# Reading a nanobody interface with protein-glutamate methylesterase

The target is a protein-glutamate methylesterase, or possibly one domain of it, from unclassified Eubacteriales: MKPEIIAIASSTGGPSALRKICARLSEKIDVPIVIVQHMPKGFISSFAESLNVISRLRVKEAAEGEKLESGVVYIAPGGVHMIITSERNYKTVRMEESQALNGVKPAADRLFMSISDTYKGKNILAVVVTGMGKDGTIGVQYIKSNCNCYCITESKKTSVIYGMPKSVYEAGLSDMEVDLDKIADEINKIVVGWGS

The starting binder is a 120-residue nanobody: QVQLQESGGGSVQAGGSLRLSCVASGSVSSIYRMDWYRQAPGKQRELVAGIDDDGSTAYGDFVKGRFTISRDNAKNTVYLQMDSLKPEDTAVYYCAADILTLSGLFDEYWGHGTQVTVSS

The predicted pose of the binder on its target:
Amino acid sequence: MKPEIIAIASSTGGPSALRKICARLSEKIDVPIVIVQHMPKGFISSFAESLNVISRLRVKEAAEGEKLESGVVYIAPGGVHMIITSERNYKTVRMEESQALNGVKPAADRLFMSISDTYKGKNILAVVVTGMGKDGTIGVQYIKSNCNCYCITESKKTSVIYGMPKSVYEAGLSDMEVDLDKIADEINKIVVGWGS
Amino acid sequence: QVQLQESGGGSVQAGGSLRLSCVASGSVSSIYRMDWYRQAPGKQRELVAGIDDDGSTAYGDFVKGRFTISRDNAKNTVYLQMDSLKPEDTAVYYCAADILTLSGLFDEYWGHGTQVTVSS
Repeated sequence: MKPEIIAIASSTGGPSALRKICARLSEKIDVPIVIVQHMPKGFISSFAESLNVISRLRVKEAAEGEKLESGVVYIAPGGVHMIITSERNYKTVRMEESQALNGVKPAADRLFMSISDTYKGKNILAVVVTGMGKDGTIGVQYIKSNCNCYCITESKKTSVIYGMPKSVYEAGLSDMEVDLDKIADEINKIVVGWGS
Repeated sequence: QVQLQESGGGSVQAGGSLRLSCVASGSVSSIYRMDWYRQAPGKQRELVAGIDDDGSTAYGDFVKGRFTISRDNAKNTVYLQMDSLKPEDTAVYYCAADILTLSGLFDEYWGHGTQVTVSS
């Protein structure tokens, strides 16, 4: 199945993990990628630019109201929740100023729930990598309830903190456990190798 | 150019304490996260503790309340207070940090490590 959107959740150890993933993502990926990394507002812009420099895809900090474009990677700003909404012919990023969820803002669960609502019946690729806590688990459950979801979790072997991927795995929601250095390869196979 | 320098390692008897320090110097604008890792001979590197710029902490499972991480943002320094040390804590301890440089680069940096040896 070719996903219409890729959603990635990360926390502790995430900046290093996302650098490794973004460096190897194929330029032929033709769907949007949305990322929650638990990180304060003051660092997100520079972090997004650091990923942009090493990536073959455009990587940017997401802006309120912008349209999701094919092959662009959107990093959630700090201090707000990033959600996806539908317009007539396209999907839009919105920023939601509400209370922290799972003790964090942005929360992967909030983003994933919004994807569950806006991509009903559609193909979704969810990826959960290193991080403390369980953010992303409830979100993947929602996506699997309403969408055709494939979920990759980072392996225990490579996770800096095997918390978020462990929580998803133990909930029975992971379709594949992948070592960090192979995650981009699996994403490329799913998106480019089958649907291109 | 950014450098991380660990200090405070050494030899101590089981049950003793040590305090490790790591200072970031050079073209540092701000530091998001600072971590301590350790690696014993023949073993894989493992996270000991980490601390974010807002003071949020994470500890490896083996720590079990014995170690405390803290940071001084004004000095770009992270500390690891190690109490109730055991011979199995013997390792080289590495400092790592996610740093925003004055030129606007955001990247991960590592120190050279400091030896901790715990005698039975």

Residues are numbered sequentially along each chain, without antibody conventions. Every structure and outcome here comes from computer prediction, and none is measured.

The target site includes a hydrophobic patch of M39, P40, F43 and F47, met by binder Y32 in CDR1 and F106 in CDR3, two of the nanobody's variable loops. Target R19 forms salt bridges with binder D98 and D107, while the nanobody's framework rests against target V160 and I161. Each design builds on the best design so far and is compared with it.

## I31T/F106L

What does I31T/F106L do to the strength of the complex?

Result: It greatly weakens the predicted complex, so the starting design stays.

Binder I31 in CDR1 only grazes target F43, whereas F106 sits against target M39, F43, S46 and F47. The mutant cannot be placed reliably on the target, and either mutation could be responsible.

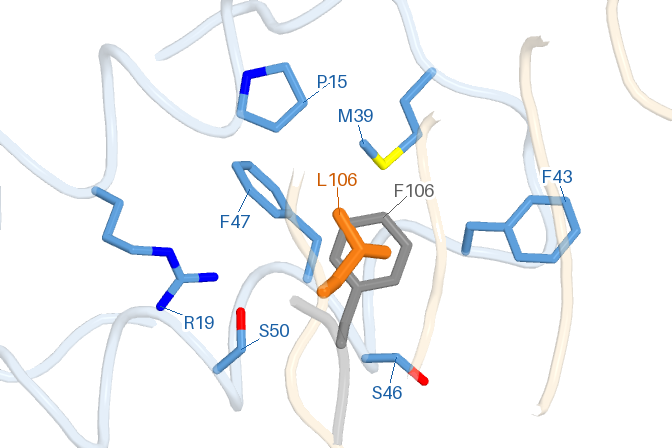
F106L is shown near target M39, F43 and F47, with the old side chain gray, the new one orange and target residues blue. These views use one predicted model apiece and draw its polar contacts as dashes; the text follows the consensus of the predictions, so the two can differ.

## Y32F/D98R

Would Y32F/D98R be a step backward for this binder?

Result: Yes, predicted binding worsens sharply, and both mutations are dropped.

Binder Y32 hydrogen-bonds to the backbone of target H38, and phenylalanine lacks its hydroxyl. In CDR3, D98R turns a salt-bridge partner of target R19 into a like charge. Either could hurt, but there is no dependable pose to inspect.

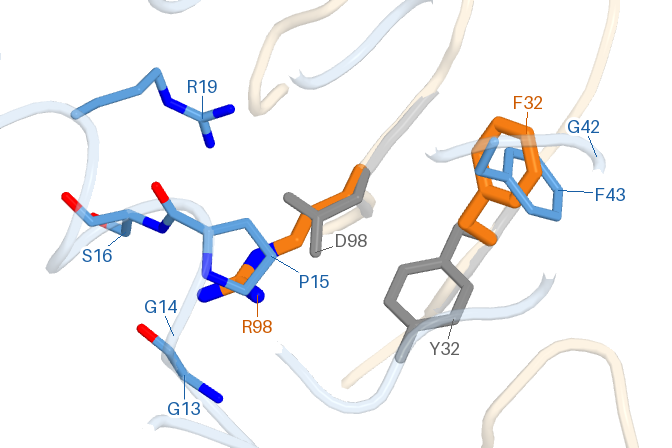
Y32F/D98R is laid onto the earlier design's pose, near target P15, R19 and F43.

## R33E/F106L

True or false: R33E/F106L changes binding very little.

Result: False; predicted binding improves, making this the best design so far.

Binder L106 keeps the phenylalanine's packing partners, and its backbone now hydrogen-bonds to target R19, S46 and S50. In CDR1, E33 brushes target T12, as arginine does, and also G13. Binder A58 and L105 gain contact with target I161 and E49 respectively, while binder D107 loses its salt bridge.

The smaller leucine may let CDR3 settle closer. Its different fate alongside I31T suggests that I31T is harmful, that R33E helps, or both.

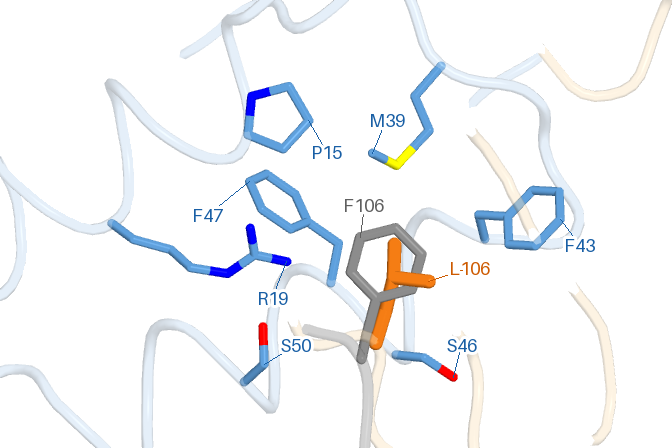
F106L is shown with target R19, M39, F43, S46, F47 and S50.

## D54E/I99V

Should D54E/I99V bind worse than the best design so far?

Result: No, it is expected to bind better, and both mutations carry forward.

Neither binder position, 54 in CDR2 or 99 in CDR3, touches the target steadily before or after. Elsewhere, binder A58 gains target M132 and binder L105 gains target S50, while L106 loses its backbone bond to target S46. These shifts do not clearly explain the gain.

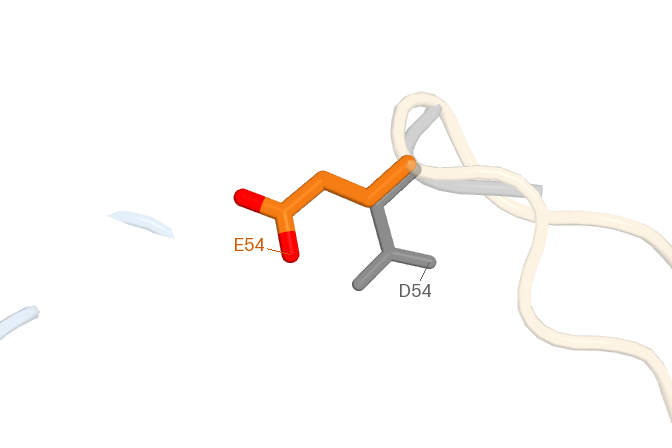
D54E is shown with no target residue close enough to draw.

## L100M/L106S

Is it true that L100M/L106S would impair recognition of the target?

Result: True, modelled recognition is severely impaired, and the design is set aside.

Both CDR3 leucines lie against target F43, with L106 also covering target M39 and F47. The mutant has no trustworthy pose. A small, polar serine probably covers this patch poorly, though methionine may contribute to the loss.

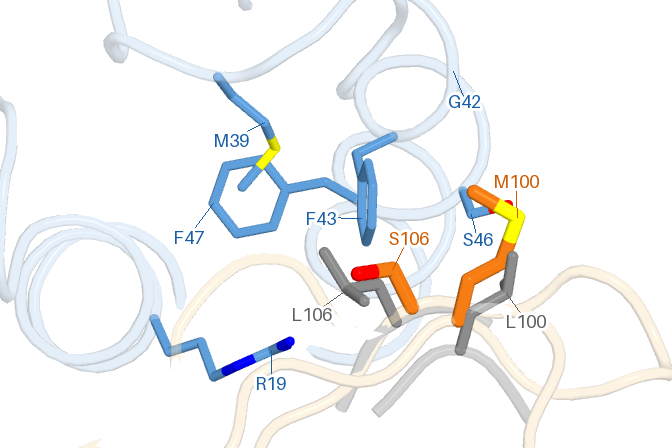
L100M/L106S is shown near target M39, F43 and F47.

## L100W/L105T

How would you characterise the impact of L100W/L105T on the bound state?

Result: The computed bound state is strongly destabilised, so both leucines stay.

Binder L100 contacts target F43, and binder L105 leans on target E49 and S50. Tryptophan may be too bulky or threonine too short, but without a reliable pose these remain guesses.

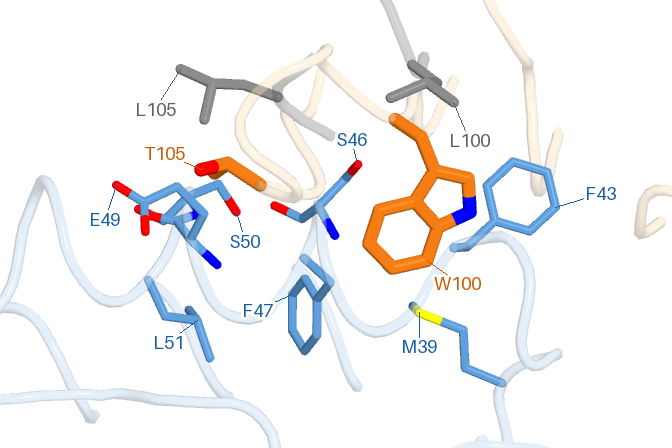
L100W/L105T is laid onto the earlier design's pose, beside target F43, E49 and S50.

## Y32L/Y59D

What does Y32L/Y59D do to the strength of the complex?

Result: It weakens the predicted complex greatly, and neither mutation is kept.

Binder L32 still meets target M39, P40 and F43 but cannot make tyrosine's bond to H38. Binder position 59 in CDR2 skims target I161 either way. Binder S30 and L100 also lose target F43, and binder A58 loses target M132. The missing bond, the new charge or both may unsettle the interface.

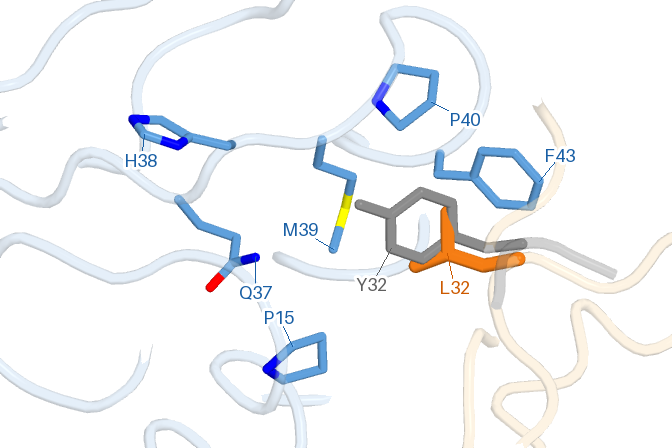
Y32L is shown with target H38, M39, P40 and F43.

## Y32Q/E108I

Would Y32Q/E108I be a step backward?

Result: Yes, predicted binding is far worse, and the design is discarded.

Glutamine can hydrogen-bond but lacks the ring that binder Y32 lays against the hydrophobic patch. In CDR3, E108I removes a side chain that hydrogen-bonds to target S16. No convincing pose emerges, and the two effects cannot be separated.

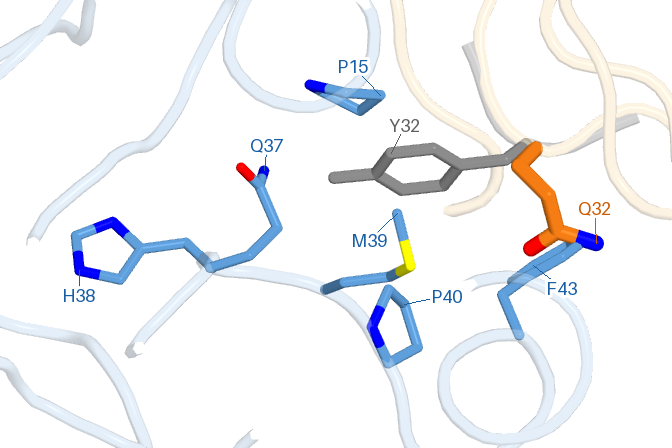
Y32Q is laid onto the earlier design's pose, near target H38, M39, P40 and F43.

## L106I

True or false: L106I changes binding very little.

Result: False; predicted binding deteriorates sharply, so leucine stays.

Binder I106 keeps the backbone bonds to target R19 and S50 and still touches F43, S46 and F47, but loses M39. Binder A58 and L100 also lose target M132 and F43 respectively. Isoleucine matches leucine in size but branches nearer the backbone, so this lone mutation suggests that shape matters here as well as hydrophobicity.

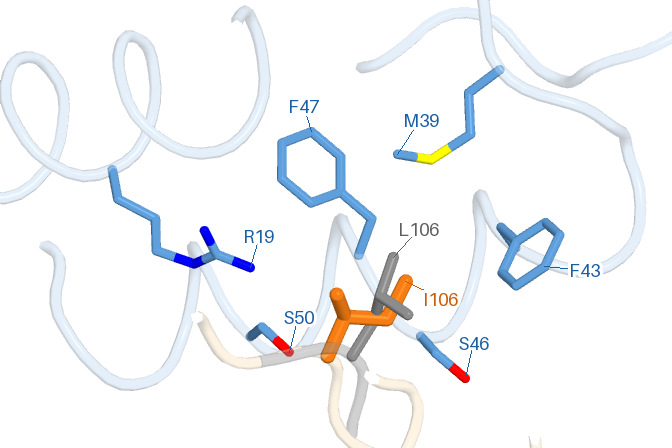
L106I is shown with target M39, F43, S46 and F47.

## Y32W/L106F

Should Y32W/L106F bind worse than the best design so far?

Result: Yes, it is expected to bind worse, and it is not kept.

Binder W32 preserves tyrosine's packing but loses the bond to target H38. Binder F106 covers the patch but loses the backbone bond to target S50. Binder L105 slips off target E49 and S50, and binder A58 off target M132. A new bond from binder E33 to the backbone of target G13 apparently cannot compensate.

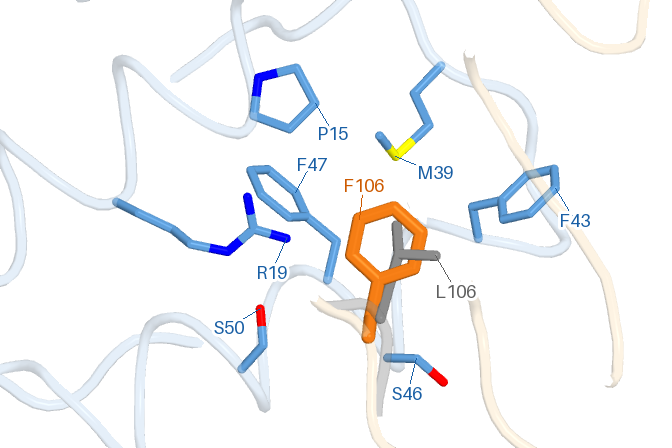
L106F is shown with target R19, M39, F43, F47 and S50.

## S30F/E33Q

Is it true that S30F/E33Q would impair recognition?

Result: True, predicted recognition suffers greatly, and both mutations are dropped.

In CDR1, binder S30 rests against target F43, while E33 only brushes target T12 and G13. The mutant cannot be positioned with confidence. Phenylalanine may crowd the space serine occupies, though a cost from glutamine cannot be excluded.

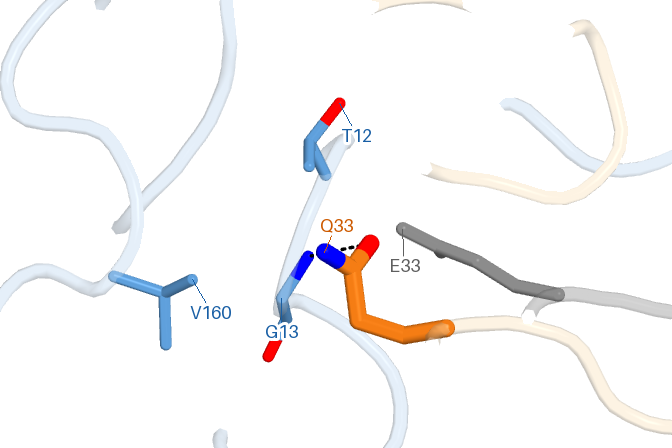
E33Q is shown with target T12, G13 and V160.

## D98W/D107L

How does D98W/D107L affect the bound state?

Result: The computed bound state is stabilised, and this becomes the best design so far.

Binder D98 touches target P15 and pairs with R19; W98 gives up that salt bridge and lies against target P15 and S16. Binder position 107 in CDR3 still only grazes target R19 and S50, and binder L106 loses its backbone bond to R19.

The salt bridge appears dispensable. A broad ring against the helix may repay its loss, although D107L could also account for the gain.

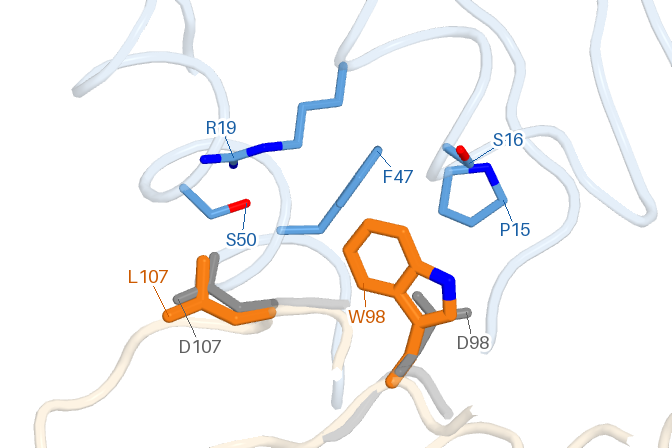
D98W/D107L is shown with target P15, S16, R19, F47 and S50.

## S30A/Y32L

What does S30A/Y32L do to the strength of the complex?

Result: It weakens the predicted complex, so neither mutation carries forward.

Binder A30 sits against target F43, which S30 by now only skims. Binder L32 again keeps the packing but loses the bond to target H38. Every design that replaces Y32 fares worse, suggesting that both ring and hydroxyl matter, though each carries a second mutation.

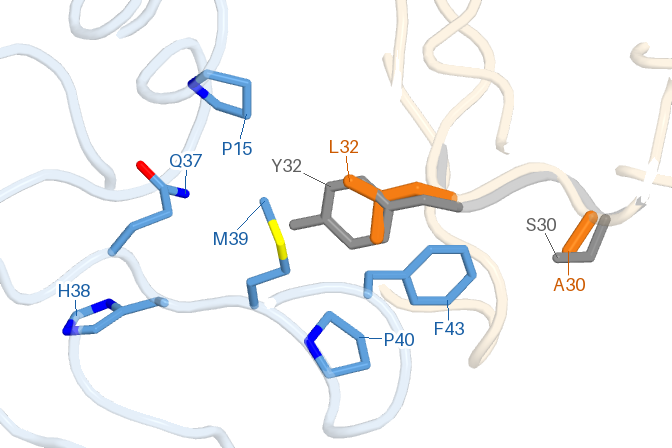
S30A/Y32L is shown with target H38, M39, P40 and F43.

## E33T

Would E33T be a step backward?

Result: No, it is a step forward in predicted binding, and it is kept.

At this stage neither glutamate nor threonine at binder position 33 has a lasting target contact. Binder E108 regains its hydrogen bond to target S16, which has lapsed along the way. The gain belongs to E33T, but its mechanism is uncertain and presumably indirect.

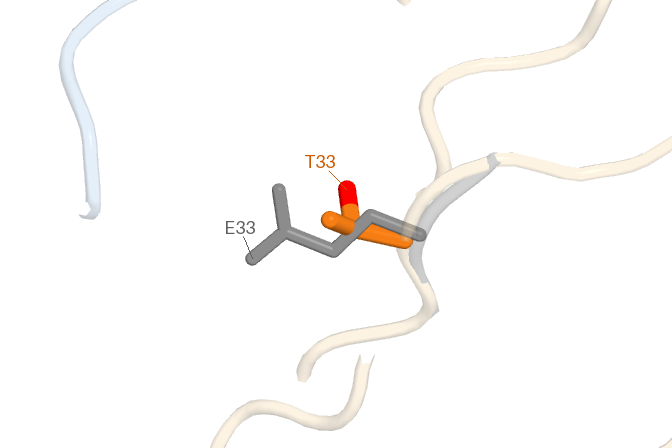
E33T is shown with no target residue near enough to draw.

## A58G/L106F

True or false: A58G/L106F changes binding very little.

Result: False; predicted binding deteriorates greatly, and the design is dropped.

In CDR2, binder A58 lightly touches target T12 and M132, and glycine grazes only M132. Binder F106 keeps its packing but loses the backbone bonds to target S46 and S50. Binder L105 leaves target E49 and S50, and framework Q44 loses its bond to the backbone of target K157. The CDR3 losses echo Y32W/L106F, suggesting that phenylalanine holds the loop off the helix, though neither design isolates it.

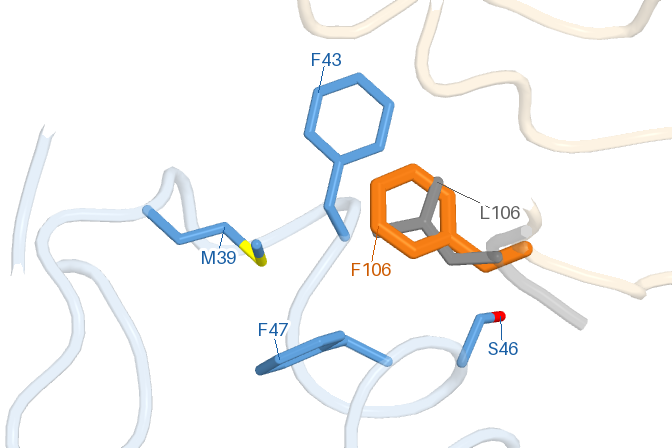
L106F is shown with target M39, F43, S46 and F47.

## The resulting design

The best design overall carries R33T/D54E/D98W/I99V/F106L/D107L and is predicted to bind far better than the start, with a confidently modelled interface.

Its sequence is: QVQLQESGGGSVQAGGSLRLSCVASGSVSSIYTMDWYRQAPGKQRELVAGIDDEGSTAYGDFVKGRFTISRDNAKNTVYLQMDSLKPEDTAVYYCAAWVLTLSGLLLEYWGHGTQVTVSS

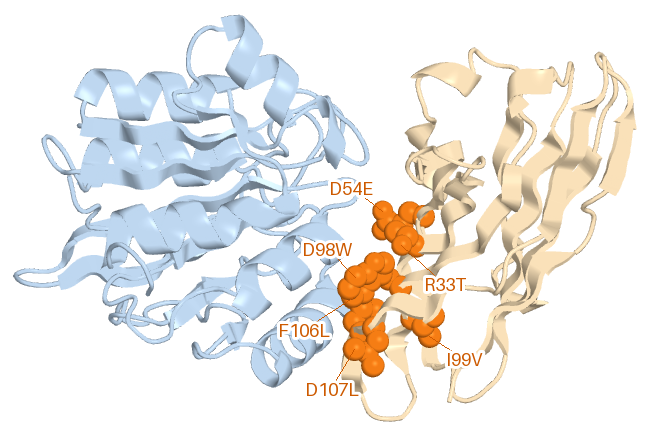
The whole final complex is shown with the target pale blue, the binder pale orange and side chains that differ from the start as orange spheres.

## What does this target want from a binder?

The predictions favor close coverage of target M39, P40, F43 and F47, with hydrogen bonds around the edge. Tyrosine suits binder position 32, offering a ring for the patch and a hydroxyl for the backbone of target H38. Leucine suits binder position 106, reaching target M39 while its backbone bonds to S46 and S50.

Around these, the favored design keeps binder D53 and L100 against target F43, and binder L105 against target E49 and S50. Binder W98 covers target P15, S16 and F47, and binder E108 hydrogen-bonds to S16. Framework Q44 and L47 meet target K157, V160 and I161. At binder position 33, threonine is preferred to glutamate despite making no steady contact.

The predictions most clearly disfavor isoleucine at binder position 106. Paired mutations also argue, less directly, against serine or phenylalanine there, replacing Y32, arginine at 98, and bulky rings at 30 or 100.